The target was a PTS EIIA type-2 domain-containing protein from Bacillota.

Target sequence: MSCIMNEELVNLHMKAKTKEEAIKELARNVESAKRIENYEEYVVSVFERENMTSTGIGFKIAIPHGKSSTVKSSTVAFGRLEEDIAWESLDGDDVRFVFLLAIPESCQGDEHLRIIAQLSRKLIHEEFRQKLATAKDPKDVVTLLEDQI

Starting binder sequence: MNEEKEKGFFSEEEIEELLEELGAYFREYLRKRREEGKTSFSEEEIEKRVKSFERQMLLIFEDFLQ

Backbone model:
């Protein structure tokens, strides 16, 4: 099982109707996978970052993230929304796919930059996004992303 | 000093190249959305949004540097 992502970190049926709900809903997956010690502290760190500039990058994708001492290990959680929601994306479209990153304070240097850079290169390709859109269970998503991160 | 061994995964130049790569795909994507009738962005507006996208991605990448 990958250190960075596993099936517990995948939510293919997110019910959130707002950006705030989506972050909170997916952060519960991060908590359930035992990646954070304090849910509220982690979520605050994500909102503090998101409020500085939106992480809706277009292509129906958002990449909210938080660096916090409550994060035990580098984590990528993936969520697919049942209904697209607003995220202030620059392409004028809503978001369906959410990549929530949890970053420990102890991780310095390029480790997480490599993860997000490699992911960004894949996410701009429609074929890759279509695989995320049609994935039927969390294991398919884990397999797909392990090739990339 | 072993600077090449201690360099991070990305130099400033590599980050700039990545941003240009992502921006080029975003530009083409916005043009396709216009062709499909999903937006009415002019070329001038597309370029503004590509520049904003590159800046937004840079800020995100910088979050993972410090």
């Amino acid at each position: 099982m990958s250190c960075i992502m596993n099936e517990e970190l995948v939510n293919l049926h997110m019910k959130a109707k707002t950006k705030e709900e989506a972050i909170k809903e997916l952060a519960r997956n991060v908590e359930s996978a035992k990646r954070i010690e304090n849910y509220e502290e982690y979520v605050v760190s994500v909102f503090e970052r998101e409020n500085m500039t939106s992480t809706g990058i277009g292509f129906k994708i958002a990449i909210p993230h938080g660096k916090s001492s409550t994060v035990k290990s580098s984590t990528v959680a993936f969520g697919r929304l049942e209904e697209d929601i607003a995220w202030e994306s620059l392409d004028g479209d809503d978001v369906r796919f959410v990549f929530l990153l949890a970053i420990p304070e102890s991780c310095q240097g390029d480790e997480h930059l490599r993860i997000i850079a490699q992911l960004s290169r894949k996410l701009i390709h429609e074929e890759f996004r279509q695989k995320l859109a049609t994935a039927k269970d969390p294991k398919d998503v884990v397999t797909l992303l392990e090739d990339q991160i | 000093m072993n600077e090449e061994k201690e360099k991070g995964f990305f130099s400033e130049e590599e980050i700039e190249e990545l941003l240009e790569e992502l921006g080029a795909y975003f530009r083409e994507y916005l043009r396709k959305r216009r062709e499909e009738g999903k937006t009415s962005f002019s070329e001038e507006e597309i370029e503004k949004r590509v520049k904003s996208f590159e800046r937004q991605m840079l800020l995100i990448f910088e979050d993972f540097l410090q």

All structures and binding effects described here were predicted by computation, and none was measured experimentally.

The first mutant combined Phe26Val and Tyr29Gln in the binder's first helix. Phe26 had rested against target Phe59, Leu90 and Asp91, while Tyr29 had touched Phe59 and hydrogen-bonded to Asp91. Predicted binding was essentially unchanged, and the starting design was kept. Val26 reached only target Phe59, and Gln29 made no lasting contact. New packing elsewhere, including binder Phe53 against target Ile124, may have offset these losses.

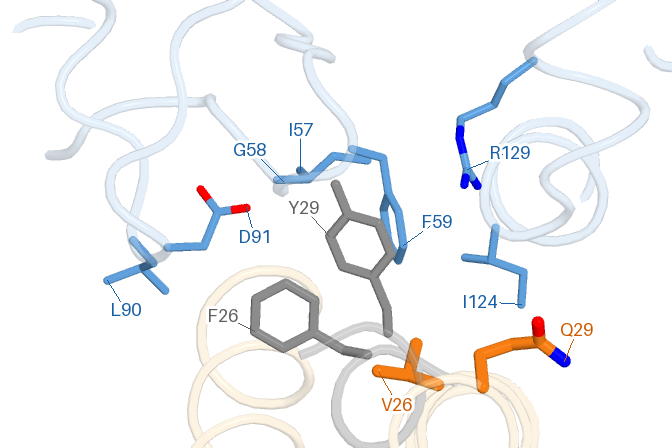
Phe26Val and Tyr29Gln near target Phe59, Leu90 and Asp91, with old side chains in gray, new ones in orange and target residues in blue. Only one of the repeated predictions is pictured each time, with dashes for its possible hydrogen bonds; the text goes by what most predictions agree on, which may be fewer bonds.

Phe10Tyr and Leu59Phe were tried together. In the binder, loop residue Phe10 had lain against target Leu113, Arg114 and Ala117, and Leu59 in the second helix had only grazed target Arg49 and Thr53. The pair had little effect on predicted binding and was not retained. Tyr10 kept the same partners, suggesting room for its hydroxyl group, while the new phenylalanine found no steady partner.

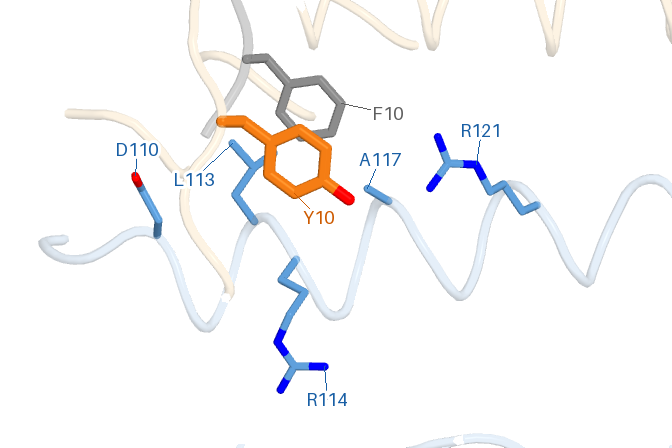
Phe10Tyr beside target Leu113, Arg114 and Ala117.

Tyr29Val, alone, replaced the binder ring that had contacted target Phe59 and Asp91. It was predicted to weaken binding. Valine still touched Phe59 but lost the hydrogen bond to Asp91. Because the earlier mutant carrying Gln29 had lost that bond without a net penalty, the bond was probably not the whole explanation; valine's poorer fit to a helical backbone may have mattered here.

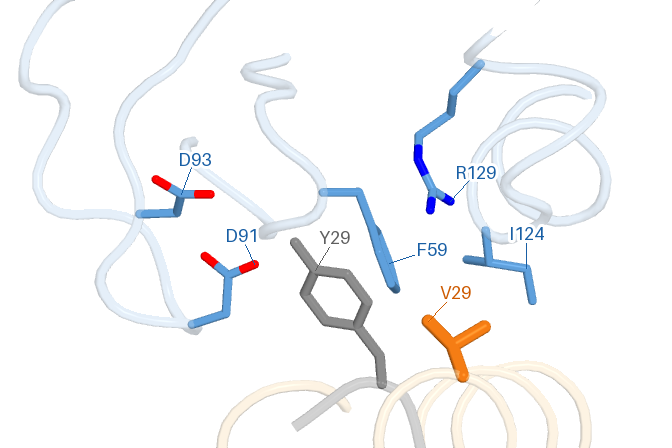
Tyr29Val near target Phe59 and Asp91.

Phe9Tyr altered a binder loop residue that had touched target Asp110 and Arg114 and formed a backbone hydrogen bond to Asp110. Modelled binding stayed level, so Phe9 remained. Tyrosine preserved the interactions with Asp110 and lost the contact with Arg114, which apparently contributed little.

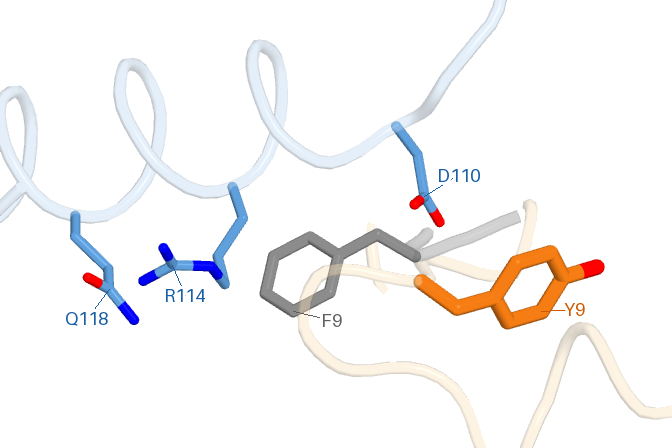
Phe9Tyr with target Asp110, Arg114 and Gln118.

In the binder's second helix, Ile60Tyr enlarged a side chain that had nestled against target Ile63 and His65. The prediction was weaker binding. Tyr60 touched target Arg49, Thr55, Ile57 and Ile63 and hydrogen-bonded to the Ser54 backbone, but it no longer met His65, and binder Ser52 parted from target Leu90. Despite its wider reach, the long polar ring probably suited this site less well than isoleucine.

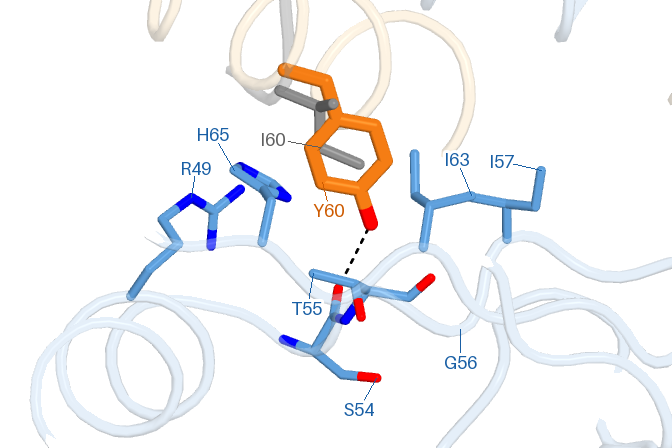
Ile60Tyr among target Arg49, Ser54, Thr55, Ile57, Ile63 and His65.

Leu18Trp was introduced in the first helix, where the binder's leucine had met target Ala117 and Arg121. This substitution was predicted to weaken binding. Tryptophan touched the same residues, so the contacts did not explain the result, although its bulky ring may have been hard to accommodate against the target helix.

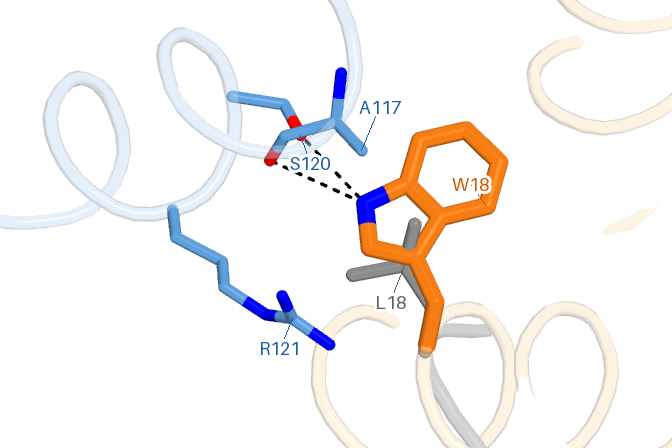
Leu18Trp facing target Ala117, Ser120 and Arg121.

The next mutant paired Leu22Asp with Arg49Phe. Binder Leu22 had packed against target Ser120 and Ile124, and binder Arg49 had hydrogen-bonded to the backbone of target Leu90. Predicted binding weakened sharply, and no reliable bound arrangement emerged. Burying a charge beside Ile124 would be costly, and a phenylalanine side chain cannot donate the hydrogen bond, so either substitution could have been responsible.

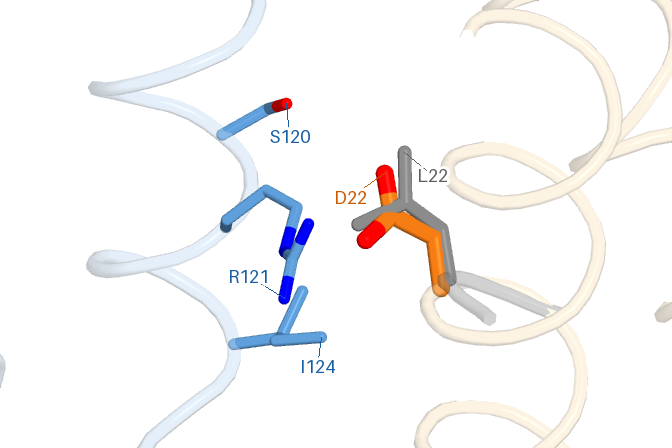
Leu22Asp with target Ser120, Arg121 and Ile124.

Ser52Pro replaced a serine in the binder's second helix that had touched target Leu90. It was predicted to strengthen binding, and this mutant became the best design so far. Pro52 itself had no steady target contact. Elsewhere, binder Lys32 formed a salt bridge with target Glu126, binder Phe10 replaced Phe9 in packing against target Asp110, and binder Tyr29 lost its hydrogen bond. Proline may have acted indirectly, by adjusting how the helices sat on the target.

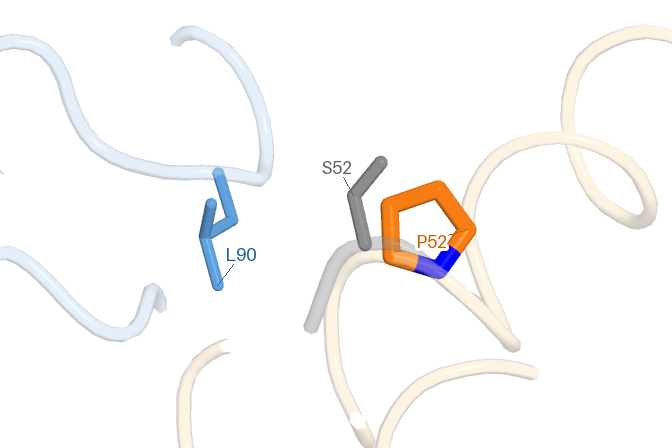
Ser52Pro next to target Leu90.

Phe53Trp and Ile60Val were added to the Pro52 design, in which binder Phe53 had contacted target Ile57 and Phe59, and binder Ile60 had contacted target Ile63 and His65. Together they weakened predicted binding. Trp53 packed against target Leu90 instead and hydrogen-bonded to the Ile57 backbone, while Val60 kept only Ile63. Poorer nonpolar packing at either position was a plausible cause.

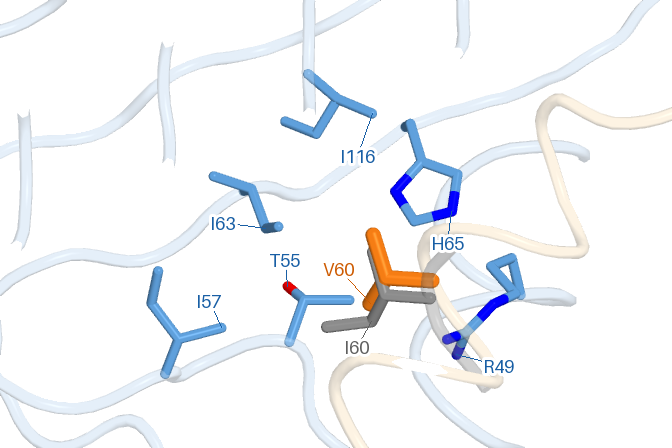
Ile60Val near target Ile57, Ile63 and His65.

Another mutant carried Lys7Ala, Ile60Val, Asp63Gly and Phe64Leu. Binder Lys7 had lacked a steady partner, and Ile60 had touched target Ile63 and His65. Binder Asp63 had formed a salt bridge with target Arg49 and a hydrogen bond with His65, while Phe64 had sat among target His65, Leu101, Ile103, His112, Leu113 and Ile116. The combination was predicted to weaken binding greatly. Ala7 stayed clear of the target and Val60 kept its neighbors, but Gly63 lost the aspartate's contacts and Leu64 no longer reached His65 or Leu113. The cost probably arose at positions 63 and 64, through a less stable helix and an underfilled pocket, although neither substitution was tested alone.

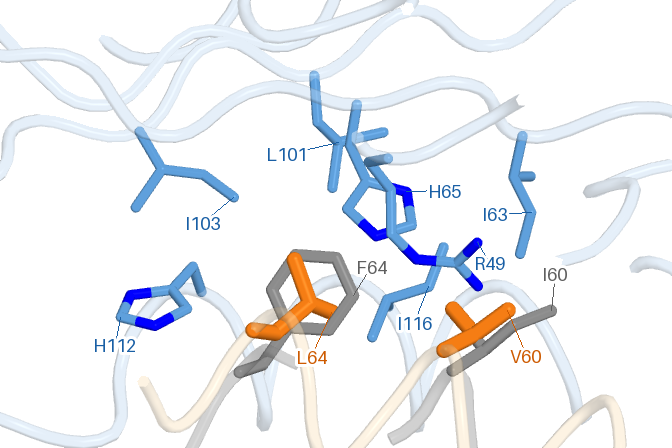
Phe64Leu and Ile60Val among target Ile63, His65, Leu101, Ile103, His112 and Ile116.

Pro52Ser and Leu59Glu came next. Binder Pro52 had made no lasting target contact, and Leu59 had merely brushed target Thr53. Stronger binding was predicted, making this the best design so far. Glu59 formed a salt bridge with target Arg49 and a hydrogen bond with target His65. Binder Ser52 again touched target Leu90, and binder Tyr29 regained its bond to target Asp91. With serine restored, Leu59Glu was the only difference from the starting design and so accounted for the gain over it, probably by pairing an acid with this basic patch.

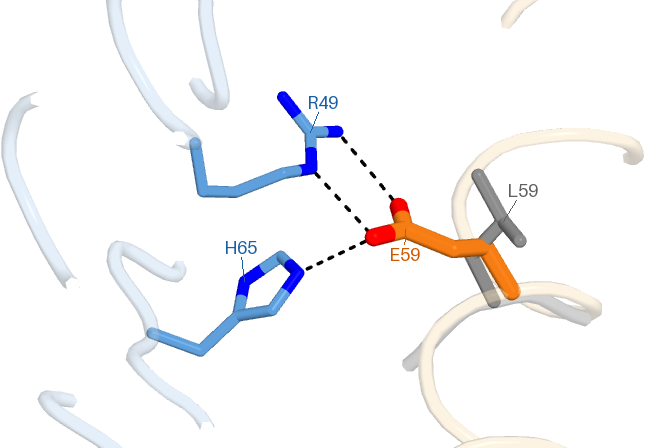
Leu59Glu with target Arg49 and His65, the previous binder superimposed on the new pose.

Leu30Lys and Arg49Trp were made in the Glu59 design. Binder Leu30 had leaned on target Asp91, and binder Arg49 had bonded to the backbone of target Leu90. Modelled binding became much weaker. Lys30 scarcely reached Asp91, and Trp49 lay against Leu90 and Asp91 without the hydrogen bond. Binder Phe26 also lost Leu90, and Tyr29 its bond to Asp91, suggesting a disturbed fit around this whole target loop.

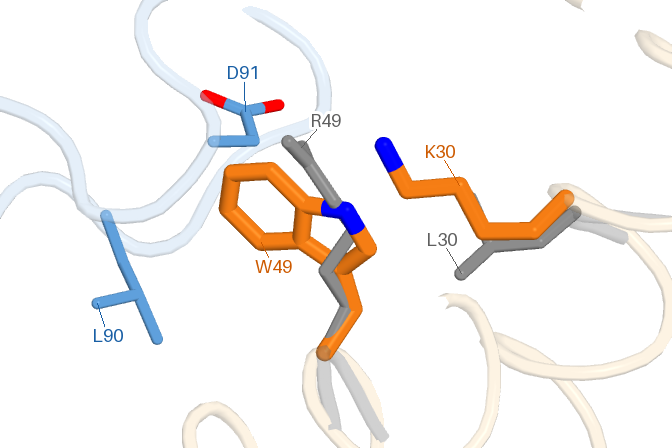
Arg49Trp and Leu30Lys beside target Leu90 and Asp91, the previous binder superimposed on the new pose.

Phe10Met exchanged the binder ring then touching target Arg114 and Ala117 for a flexible side chain. No appreciable change in binding was predicted, and Phe10 was kept. Methionine contacted target Leu113 and Ala117. Together with the earlier tyrosine, this suggested that the site accepted various large, mostly nonpolar side chains.

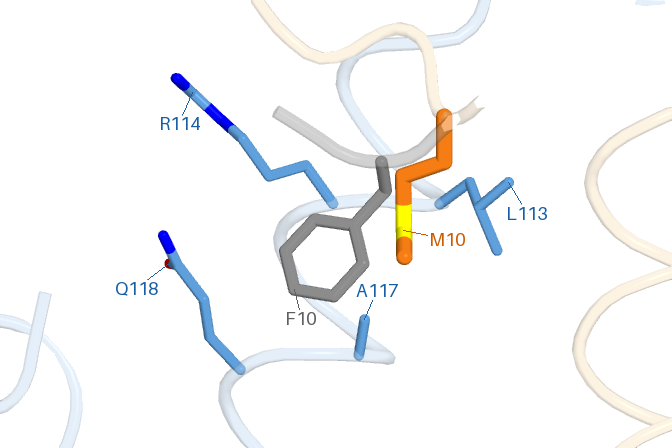
Phe10Met near target Leu113, Arg114 and Ala117.

Lys7Pro, Tyr25His, Gln56Ile and Asp63Leu were then combined. Binder Lys7 had had no steady contact, while Tyr25 had touched target Phe59 and Ile124 and bonded to the latter's backbone. Binder Gln56 had touched target Thr55 and bonded to the Ser54 backbone, and binder Asp63 had by now settled against target Lys67 and Ile103, with a backbone hydrogen bond to Lys67. The set was predicted to strengthen binding and was carried forward as the best design so far.

Pro7 only skimmed target Arg114, and His25 preserved the interactions with Ile124. Ile56 packed against target Ile57, and Leu63 against target His65, Lys67 and Ile103, while binder Ile60 traded His65 for target Leu101. Added nonpolar packing was a likely reason, with binder Glu59 perhaps making an acid at position 63 unnecessary, but no single substitution could be credited.

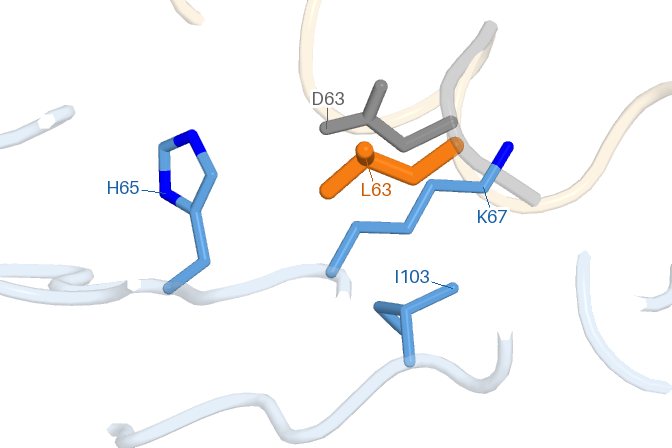
Asp63Leu with target His65, Lys67 and Ile103.

Phe9Leu and Phe26Tyr followed. Binder Phe9 had no persistent partner in this design, whereas Phe26 lay against target Phe59 and Leu90. Predicted binding was about the same, and neither substitution was adopted. Leu9 touched target Asp110. Tyr26 kept Phe59 but left Leu90 for target Ile57, hydrogen-bonding to its backbone in what may have been an even exchange.

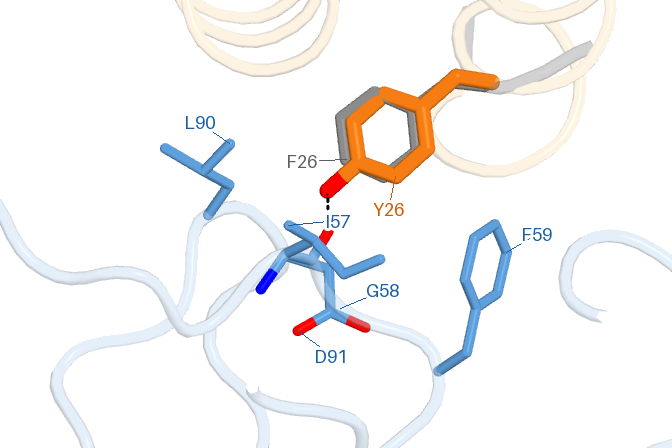
Phe26Tyr among target Ile57, Phe59 and Leu90.

A further mutant contained Leu22Ile, Leu30Lys, Arg49Leu and Leu63Thr. Binder Leu22 had contacted target Ser120 and Ile124, Leu30 target Asp91, Arg49 the target Leu90 backbone, and Leu63 target His65, Lys67 and Ile103. Binding was predicted to weaken severely, and the binder could not be placed with confidence. As in the earlier mutants that replaced binder Arg49, a hydrogen-bond donor was removed, but the accompanying substitutions again left its share of the loss uncertain.

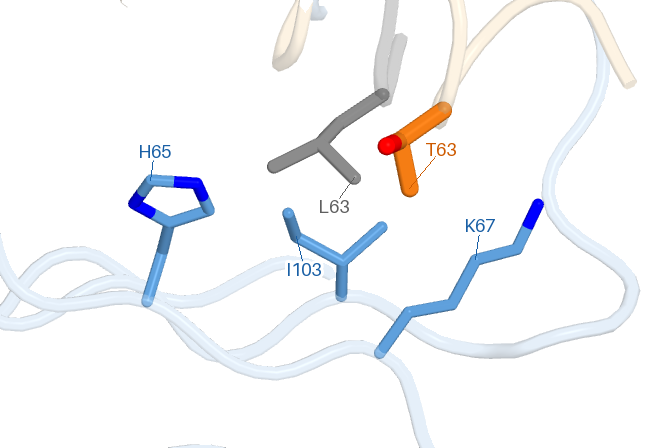
Leu63Thr with target His65, Lys67 and Ile103.

Arg33Lys was paired with Ile60Ser. Binder Arg33 had bonded to the backbone of target Asp91 and formed a salt bridge with Asp93, and binder Ile60 had packed against target Ile63 and Leu101. These substitutions weakened computed binding. Lys33 kept the salt bridge but not the backbone bond, and Ser60 hardly reached its nonpolar neighbors. Either loss could have contributed.

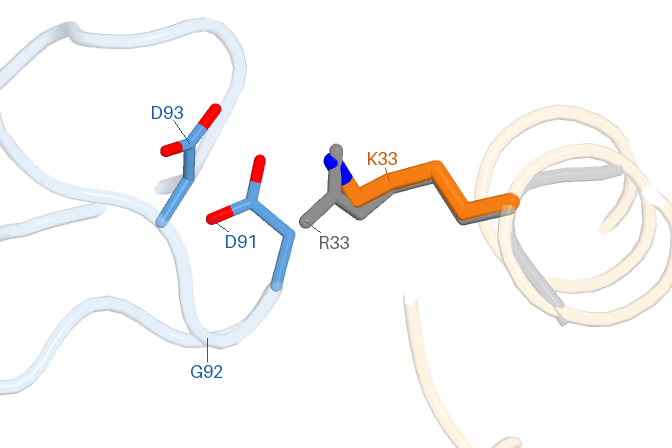
Arg33Lys beside target Asp91, Gly92 and Asp93.

Gly8Trp, Leu22Ala, Ile56Tyr and Glu59Met were introduced together. Binder Gly8 had grazed target Arg114, Leu22 had met target Ser120 and Ile124, Ile56 had touched target Ile57, and Glu59 had engaged target Arg49 and His65. Far weaker binding was predicted. Trp8 packed against Arg114 and Tyr56 against target Ile57 and Ile63, but neither Ala22 nor Met59 held a steady contact. The added rings apparently could not make up for the lost leucine packing and salt bridge.

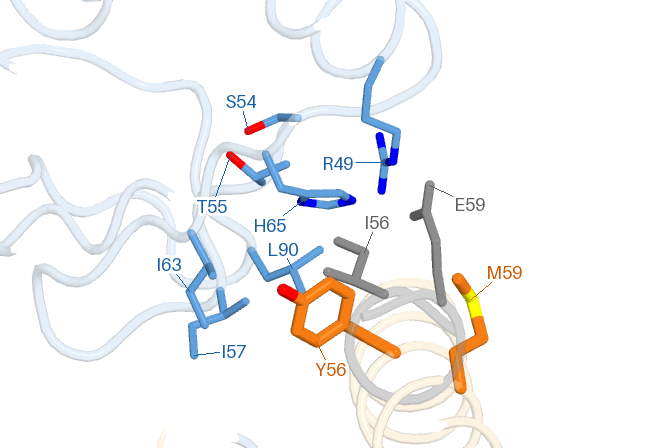
Ile56Tyr and Glu59Met near target Arg49, Ile57, Ile63 and His65.

The best design overall carried Lys7Pro, Tyr25His, Gln56Ile, Leu59Glu and Asp63Leu. It had a confidently modelled interface and was predicted to bind far more strongly than the starting design.

Final binder sequence: MNEEKEPGFFSEEEIEELLEELGAHFREYLRKRREEGKTSFSEEEIEKRVKSFERIMLEIFELFLQ

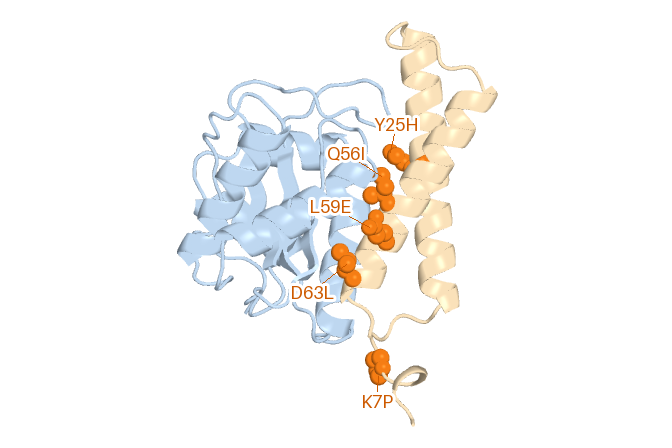
The final complex, with the target in pale blue, the binder in pale orange and side chains that differ from the start as orange spheres.

Overall, the predictions favored a broad nonpolar binder face supported by specific polar contacts. Binder Leu18, Leu22 and Phe61 covered the target helix from Leu113 to Ile124, and Phe64 filled the pocket around target Leu101, Ile103, His112 and Ile116. Medium-sized aliphatic residues suited binder positions 56, 60 and 63, with an acid at position 59 facing target Arg49 and His65. Binder Glu21 paired with target Arg121, while binder Tyr29, Arg33 and Arg49 supplied hydrogen bonds and positive charge to the target loop from Leu90 to Asp93. Binder positions 9, 10 and 26 tolerated variation. The predictions disfavored bulky rings at binder positions 18 and 60 and valine at 29. On the evidence of combined substitutions only, they also disfavored replacing binder Leu22, Arg49 or Glu59, shrinking Ile60 or Phe64, and placing glycine at position 63.